# An antibody Fv against a Streptomyces recombinase family protein

The surface this antibody covers takes in a helix near the target's N-terminus, a helical patch further along the chain, and the stretch leading to its C-terminus. The target is a recombinase family protein from the Streptomyces violaceusniger group.

Target sequence: MTDDAPAFVFIYDREFADDAESSESRISACREYARLMGWEVAGQWVEPQGSGNRLNWRGMAAAMAHQGNGRKAICLVSGWDRISIDPQEWVALRRLVHRAGGMCWSVDTASSVS

Starting Fv: VH: EVQLQQSGPELVKPGASVKMSCKASGYIFVVHQMHWVKQKPGQGLEWIGYIYHFLGKTKYNEKFKGKATLTSDKSSSTAYMELSSLTSEDSAVYYCARDQNAEYWGQGTLVTVSA VL: DIVMTQSPATLSVTPGDRVSLSCRASQSIVDNLHWYRQKSHESPRLLIKYADRLSSGIPSRFSGSGSGSDFTLSINSVEPEDVGVYYCQNSLYGSITFGSGTKLEIK

Predicted starting complex, target first:
Amino acid sequence: MTDDAPAFVFIYDREFADDAESSESRISACREYARLMGWEVAGQWVEPQGSGNRLNWRGMAAAMAHQGNGRKAICLVSGWDRISIDPQEWVALRRLVHRAGGMCWSVDTASSVS
Amino acid sequence: EVQLQQSGPELVKPGASVKMSCKASGYIFVVHQMHWVKQKPGQGLEWIGYIYHFLGKTKYNEKFKGKATLTSDKSSSTAYMELSSLTSEDSAVYYCARDQNAEYWGQGTLVTVSA
Amino acid sequence: DIVMTQSPATLSVTPGDRVSLSCRASQSIVDNLHWYRQKSHESPRLLIKYADRLSSGIPSRFSGSGSGSDFTLSINSVEPEDVGVYYCQNSLYGSITFGSGTKLEIK
Repeated sequence: MTDDAPAFVFIYDREFADDAESSESRISACREYARLMGWEVAGQWVEPQGSGNRLNWRGMAAAMAHQGNGRKAICLVSGWDRISIDPQEWVALRRLVHRAGGMCWSVDTASSVS
Repeated sequence: EVQLQQSGPELVKPGASVKMSCKASGYIFVVHQMHWVKQKPGQGLEWIGYIYHFLGKTKYNEKFKGKATLTSDKSSSTAYMELSSLTSEDSAVYYCARDQNAEYWGQGTLVTVSA
Repeated sequence: DIVMTQSPATLSVTPGDRVSLSCRASQSIVDNLHWYRQKSHESPRLLIKYADRLSSGIPSRFSGSGSGSDFTLSINSVEPEDVGVYYCQNSLYGSITFGSGTKLEIK
């Protein structure tokens, strides 16, 4: 199975005070990446600066659980740091996506993890 | 089927430059990274850097800044590496590999630097 | 740079043996650890990705374990075709570091 198989994409972003790029710019990159891959974008979820509760992550995972038939569900981020750099948090967040039947994909590394 | 086909062996003199290629097929070239790896005879693997057309980005191992230059041509799905100011320390096999957990590797390009 | 330390440097075994190869990172890399085998005169081949995920087409006798800074590649019954050099590789933050390798030989 190739990396280029059709997918249904759920874009996630998280804002930090020191970001070199705007959230809009990172999301635009995710959309263009999805377009080149032939992936359909389901929507976008953005954690605002200073948020620690991950309501958008949980909302995205819920949407993934209800997504349509036959296609991979992908959480698409501009970089892994948009999810977390803390190992314990990373594992917990990834578990939520996995339970929803999805996987994570990072544009900046062109890589996925399930 | 993903394939990475590298250019043939090079025999070059000290002080010269060499440019080698890695032609990709079977996937969407612009949305994947192309990594380059050096292996001296009988020795281990050493990462040189990558080029990533989608982001217009290159990243280099600090050791190879000024030595290696990475470019790509999306119309031919080909990545290139140029090595400059060659010395005997540059004699090695050079591999291209797709992405950071590289499932796909080229066959290698042998560079021999000889006076 | 994150330093990857592999041990042993050479491992001589008999076909059918269960073997374990060690890889240690100088700091936590979470699960950003990949294993390759390189046979003589060939390109490296990915065996395990993200510490414990078997790559496509790789026999089930290979398995990976560990997280953080200590990782193990196991072969539960070595076959003659497994001769080669095994490298671990870090990919944390998009920077690539290879270990020095473990040479697997048949007695």

All structures and binding effects here come from computation, not measurement. Binder residues are marked VH or VL and numbered sequentially along each chain. Each variant is made from the template, meaning the best design so far.

## The loops near target V107 to A110, and CDR-L1

Imagine a binder that differs from the starting template only by VH Y52Q. How would its affinity compare?

Its predicted affinity is far lower. The tyrosine hydrogen-bonds to the backbone of target V107 and lies against V107, D108 and A110. Glutamine cannot be placed reliably in the model, so its contacts are unknown, though a flexible amide is plausibly a poor substitute for a rigid ring.

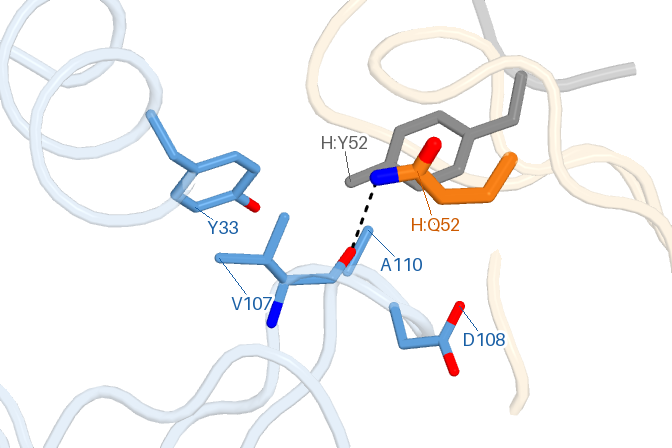
VH Y52Q is shown with the old side chain in gray, the new one in orange, and target Y33, V107, D108 and A110 in blue. Throughout, dashed lines are the polar contacts of just the one model drawn; the text counts only contacts that most of the models share.

Does the VH D99E variant still hold onto the target as well as before?

No, it is predicted to hold on less well. Both acids only graze target T109 and A110, and VL Y93 even gains a hydrogen bond to the backbone of target I85. The contacts do not explain the loss.

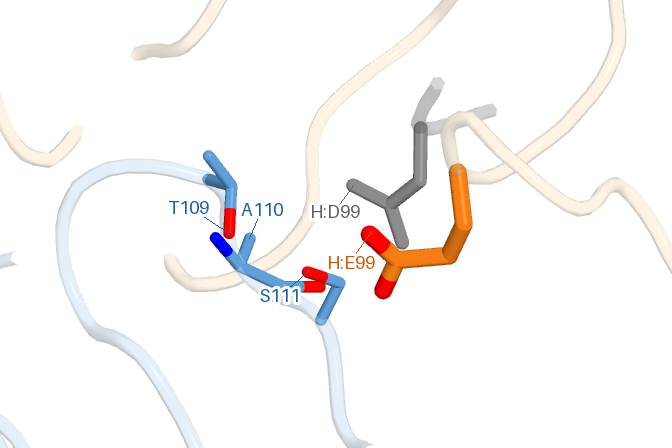
VH D99E is shown with target T109, A110 and S111.

If we swap in VL N32F, does the binder hold on any differently?

Yes, it is predicted to hold on better, and this variant becomes the template. Asparagine has no lasting contact with the target, whereas phenylalanine rests against target W80 and W90. A nonpolar ring suits the broad faces of tryptophans, which probably accounts for the gain.

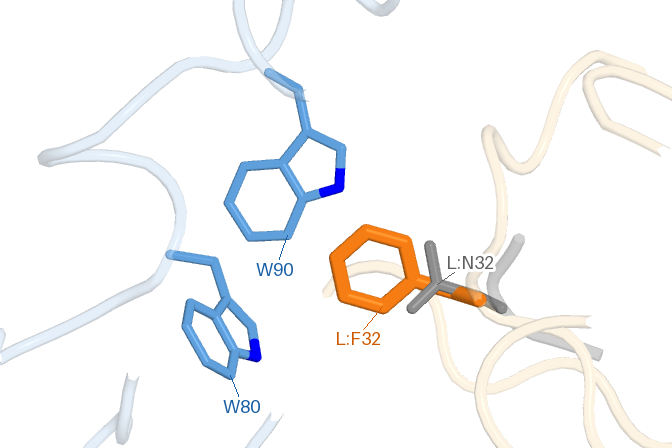
VL N32F is shown with target W80 and W90.

Is VH Y52S an upgrade?

No, it is a large predicted downgrade. Serine keeps neither the hydrogen bond to target V107 nor the packing around it, presumably because its hydroxyl cannot reach as far as tyrosine's. VH I28 also loses target M37, and VH D99 loses target A110. New contacts from VL Y93 to target W80 and S84 do not make up the difference.

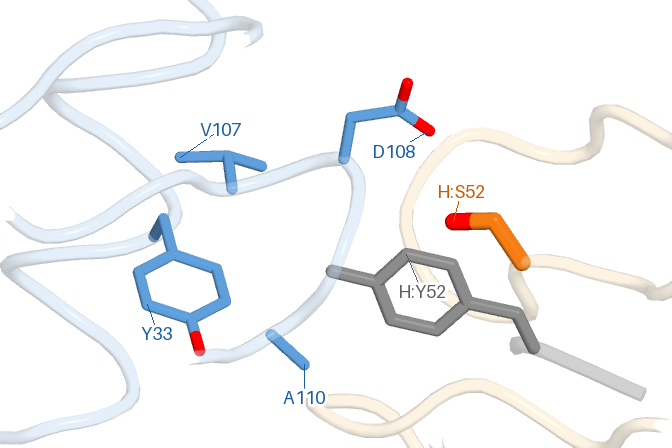
VH Y52S is shown with target Y33, V107, D108 and A110.

What does VH Y52S + VH R98N do to complex formation?

Complex formation is predicted to be strongly disfavoured. The serine again finds no stable partner. VH R98 gives up a salt bridge to target D3, and its replacement only brushes target M1. Elsewhere, VH I28 and VH H32 pick up target D3, and VL Y93 meets target W80. Since the serine swap is very costly alone, the arginine's share is unclear.

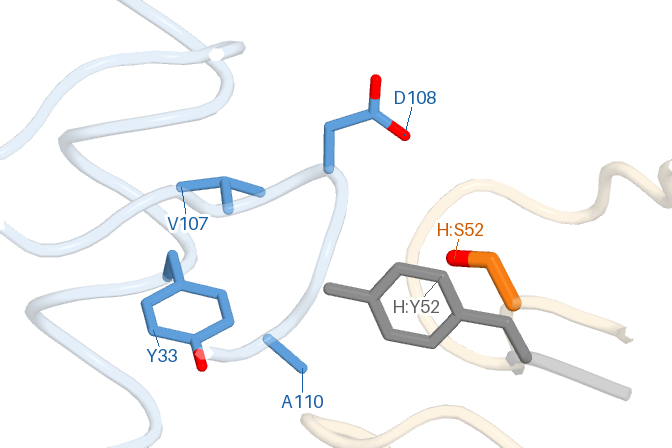
The VH Y52S swap of this pair is shown with target Y33, V107, D108 and A110.

Is VL V30Y predicted to improve on the template?

No, the two are roughly equal, and the template stays. Tyrosine keeps valine's packing against target P87 and W90 and adds a hydrogen bond to the backbone of target I85. VH I28 and VH H32 gain hydrogen bonds to target D4, but VH E103 comes near target D3. Repulsion between those two acids may offset the additions.

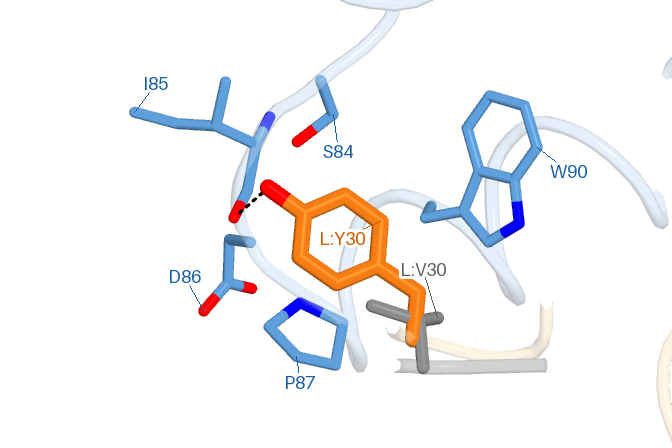
VL V30Y is shown with target S84, I85, D86, P87 and W90.

## The target's helices and C-terminal strand

Imagine the template with VH F54I + VH Q100A. How would its affinity compare?

It is expected to be far lower. VH F54 nestles among target A29, E32, Y33, L36 and V107, while isoleucine reaches only Y33 and L36. Alanine retains little of VH Q100's contact with target T109. Both smaller side chains give up packing, so neither can be blamed alone.

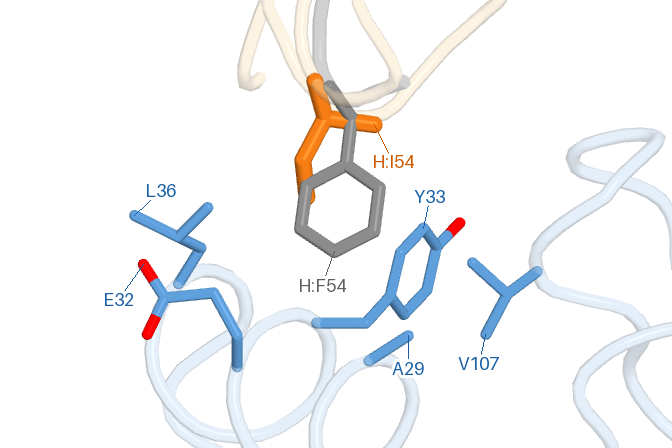
VH F54I is shown with target A29, E32, Y33, L36 and V107.

Does the VH D99N + VL R53Q variant still hold on as well as before?

Yes, and even better in the prediction, so both swaps enter the template. VH N99 stays against target A110 and adds a hydrogen bond to its backbone; an amide can donate such bonds, which a charged aspartate cannot. VL Q53 keeps the arginine's hydrogen bond to the backbone of target S114, packs against that residue, and removes a positive charge from beside target R94. Either swap, or both, could supply the gain.

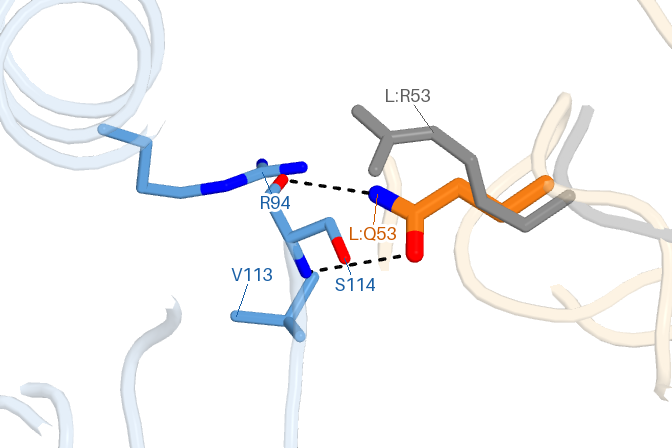
VL R53Q is shown with target R94, V113 and S114.

If we swap in VL D31V, does the hold change?

Not really; the modelled hold is about the same, and the swap is not kept. Aspartate's hydrogen bond to target W90 and salt bridge to target R94 give way to valine packing against W90. Meanwhile, VL D52 takes over the salt bridge, VL Y50 meets target W80, and VL Q53 adds a hydrogen bond to target S114. These neighbours appear to compensate.

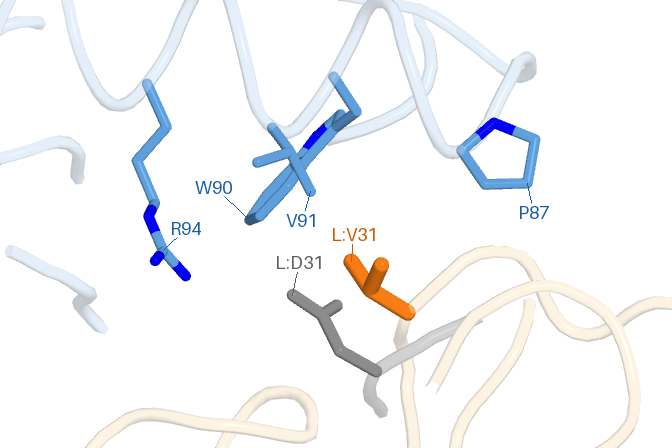
VL D31V is shown with target P87, W90, V91 and R94.

Is VH F54E an upgrade?

No, it is computed to be a steep downgrade. Of the ring's packing partners, glutamate keeps only target L36, and it brings a negative charge close to target E32. Lost packing and repulsion probably both hurt. VH L55 also leaves target D108, while VL Y93 gains target W80 and D81 without rescuing the variant.

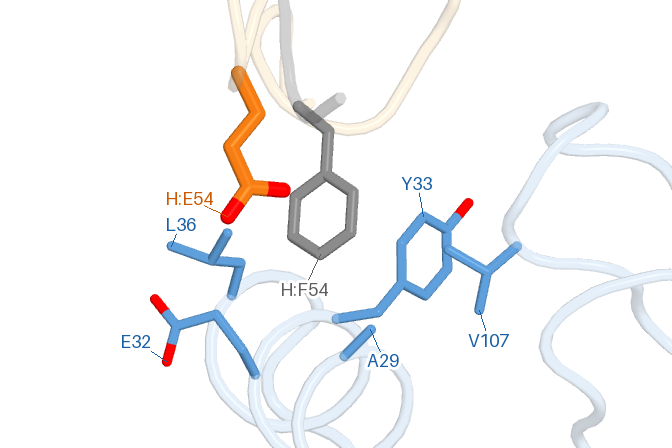
VH F54E is shown with target A29, E32, Y33, L36 and V107.

How does VH R98S + VL F32Y affect complex formation?

It is predicted to be disfavoured. Serine loses the salt bridge to target D3 and makes no lasting contact in its place. Tyrosine still lies against target W80 but no longer against W90, perhaps because its hydroxyl shifts the ring. The effects of the two swaps cannot be separated.

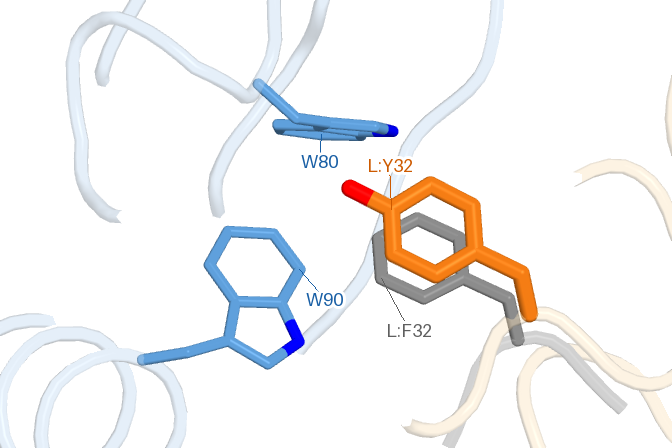
VL F32Y is shown with target W80 and W90.

## CDR-H2 and CDR-L3

Is VH F54W + VH L55A predicted to be an improvement on the template?

No, it is a large step backward. Tryptophan keeps target E32, Y33 and L36 but misses A29 and V107, and alanine loses leucine's contact with target D108. The bigger ring may fit less well, although the missing leucine could matter too.

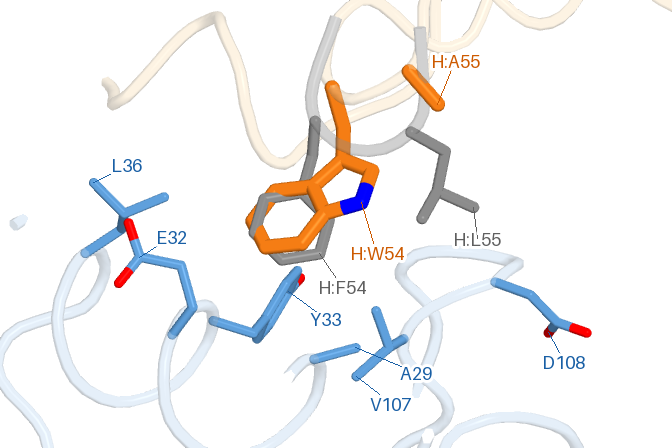
VH F54W + VH L55A is shown with target A29, E32, Y33, L36, V107 and D108.

Imagine changing only VH F54V. How would affinity compare?

Predicted affinity is lower than the template's. Valine merely skims target L36 and loses the ring's other partners. Being nonpolar does not seem to be enough here without phenylalanine's reach and flat shape.

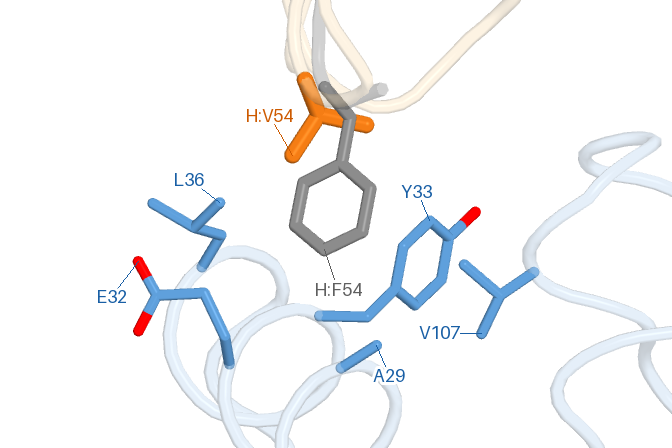
VH F54V is shown with target A29, E32, Y33, L36 and V107.

Does the VL L92Y variant still hold onto the target as well as before?

Yes, it is predicted to hold on even better, and it becomes the template. Neither leucine nor tyrosine touches the target consistently, but the adjacent VL Y93 gains packing against target D81. The benefit may be indirect, through the shape of the loop, though the contacts do not establish this.

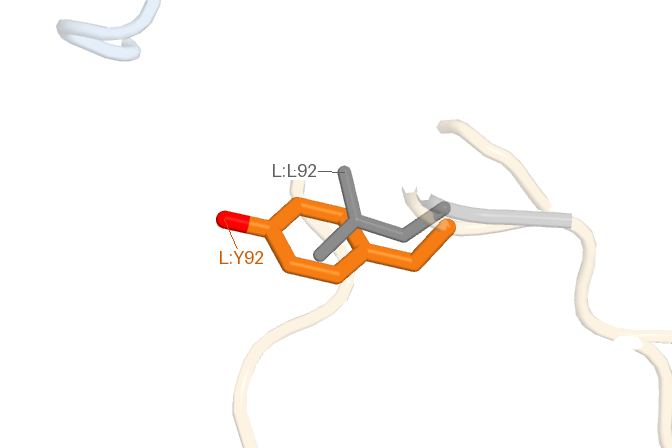
VL L92Y is shown, with no target residue close enough to be drawn.

Is VH Y52S an upgrade on this template?

No, it is a predicted downgrade, though a milder one than before. Serine again loses the hydrogen bond to the backbone of target V107, along with packing against V107 and D108. VL Y93 gains a hydrogen bond to the backbone of target S84, which apparently falls short of compensating.

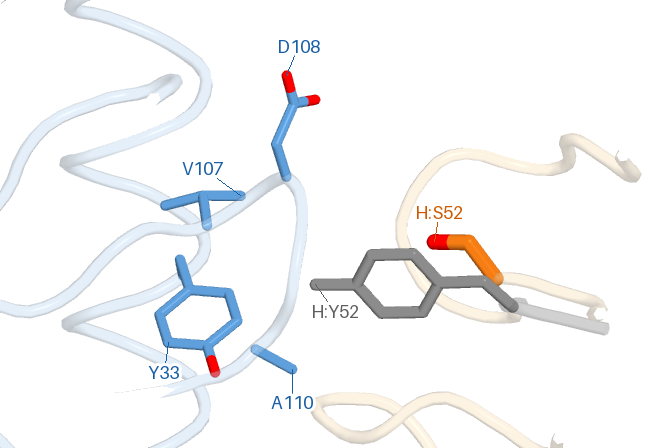
VH Y52S is shown with target Y33, V107, D108 and A110.

## The whole interface

The best design carries VH D99N + VL N32F + VL R53Q + VL L92Y. It is predicted to bind far better than the starting Fv, and its interface is modelled with confidence.

Final sequence: VH: EVQLQQSGPELVKPGASVKMSCKASGYIFVVHQMHWVKQKPGQGLEWIGYIYHFLGKTKYNEKFKGKATLTSDKSSSTAYMELSSLTSEDSAVYYCARNQNAEYWGQGTLVTVSA VL: DIVMTQSPATLSVTPGDRVSLSCRASQSIVDFLHWYRQKSHESPRLLIKYADQLSSGIPSRFSGSGSGSDFTLSINSVEPEDVGVYYCQNSYYGSITFGSGTKLEIK

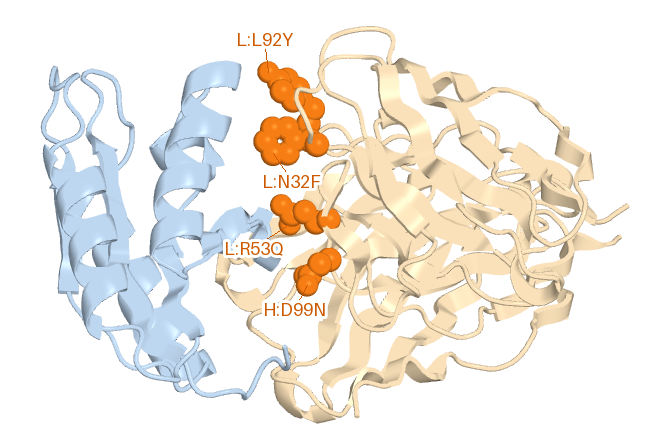
The final complex is shown with the target in pale blue, the binder in pale orange, and side chains that differ from the start as orange spheres.

What does this target want from a binder?

The predictions favour aromatic side chains at three sites: tyrosine at VH 52 to reach the backbone of target V107, phenylalanine at VH 54 between V107 and the helix bearing target Y33, and phenylalanine at VL 32 against target W80 and W90. Tyrosine at VL 92 also helps, apparently indirectly.

Along the target's C-terminal strand, they favour neutral amides at VH 99 and VL 53, tested only as a pair. The best design also retains VH R98's salt bridge to target D3 and the packing of VH L55 and VH Q100, none of which is tested alone. VL 30 tolerates tyrosine, and VL 31 tolerates valine.

The predictions argue against replacing the rings at VH 52 and VH 54 with smaller side chains, and against lengthening the acid at VH 99. More tentatively, they discourage an acid beside target E32 or a positive charge beside target R94.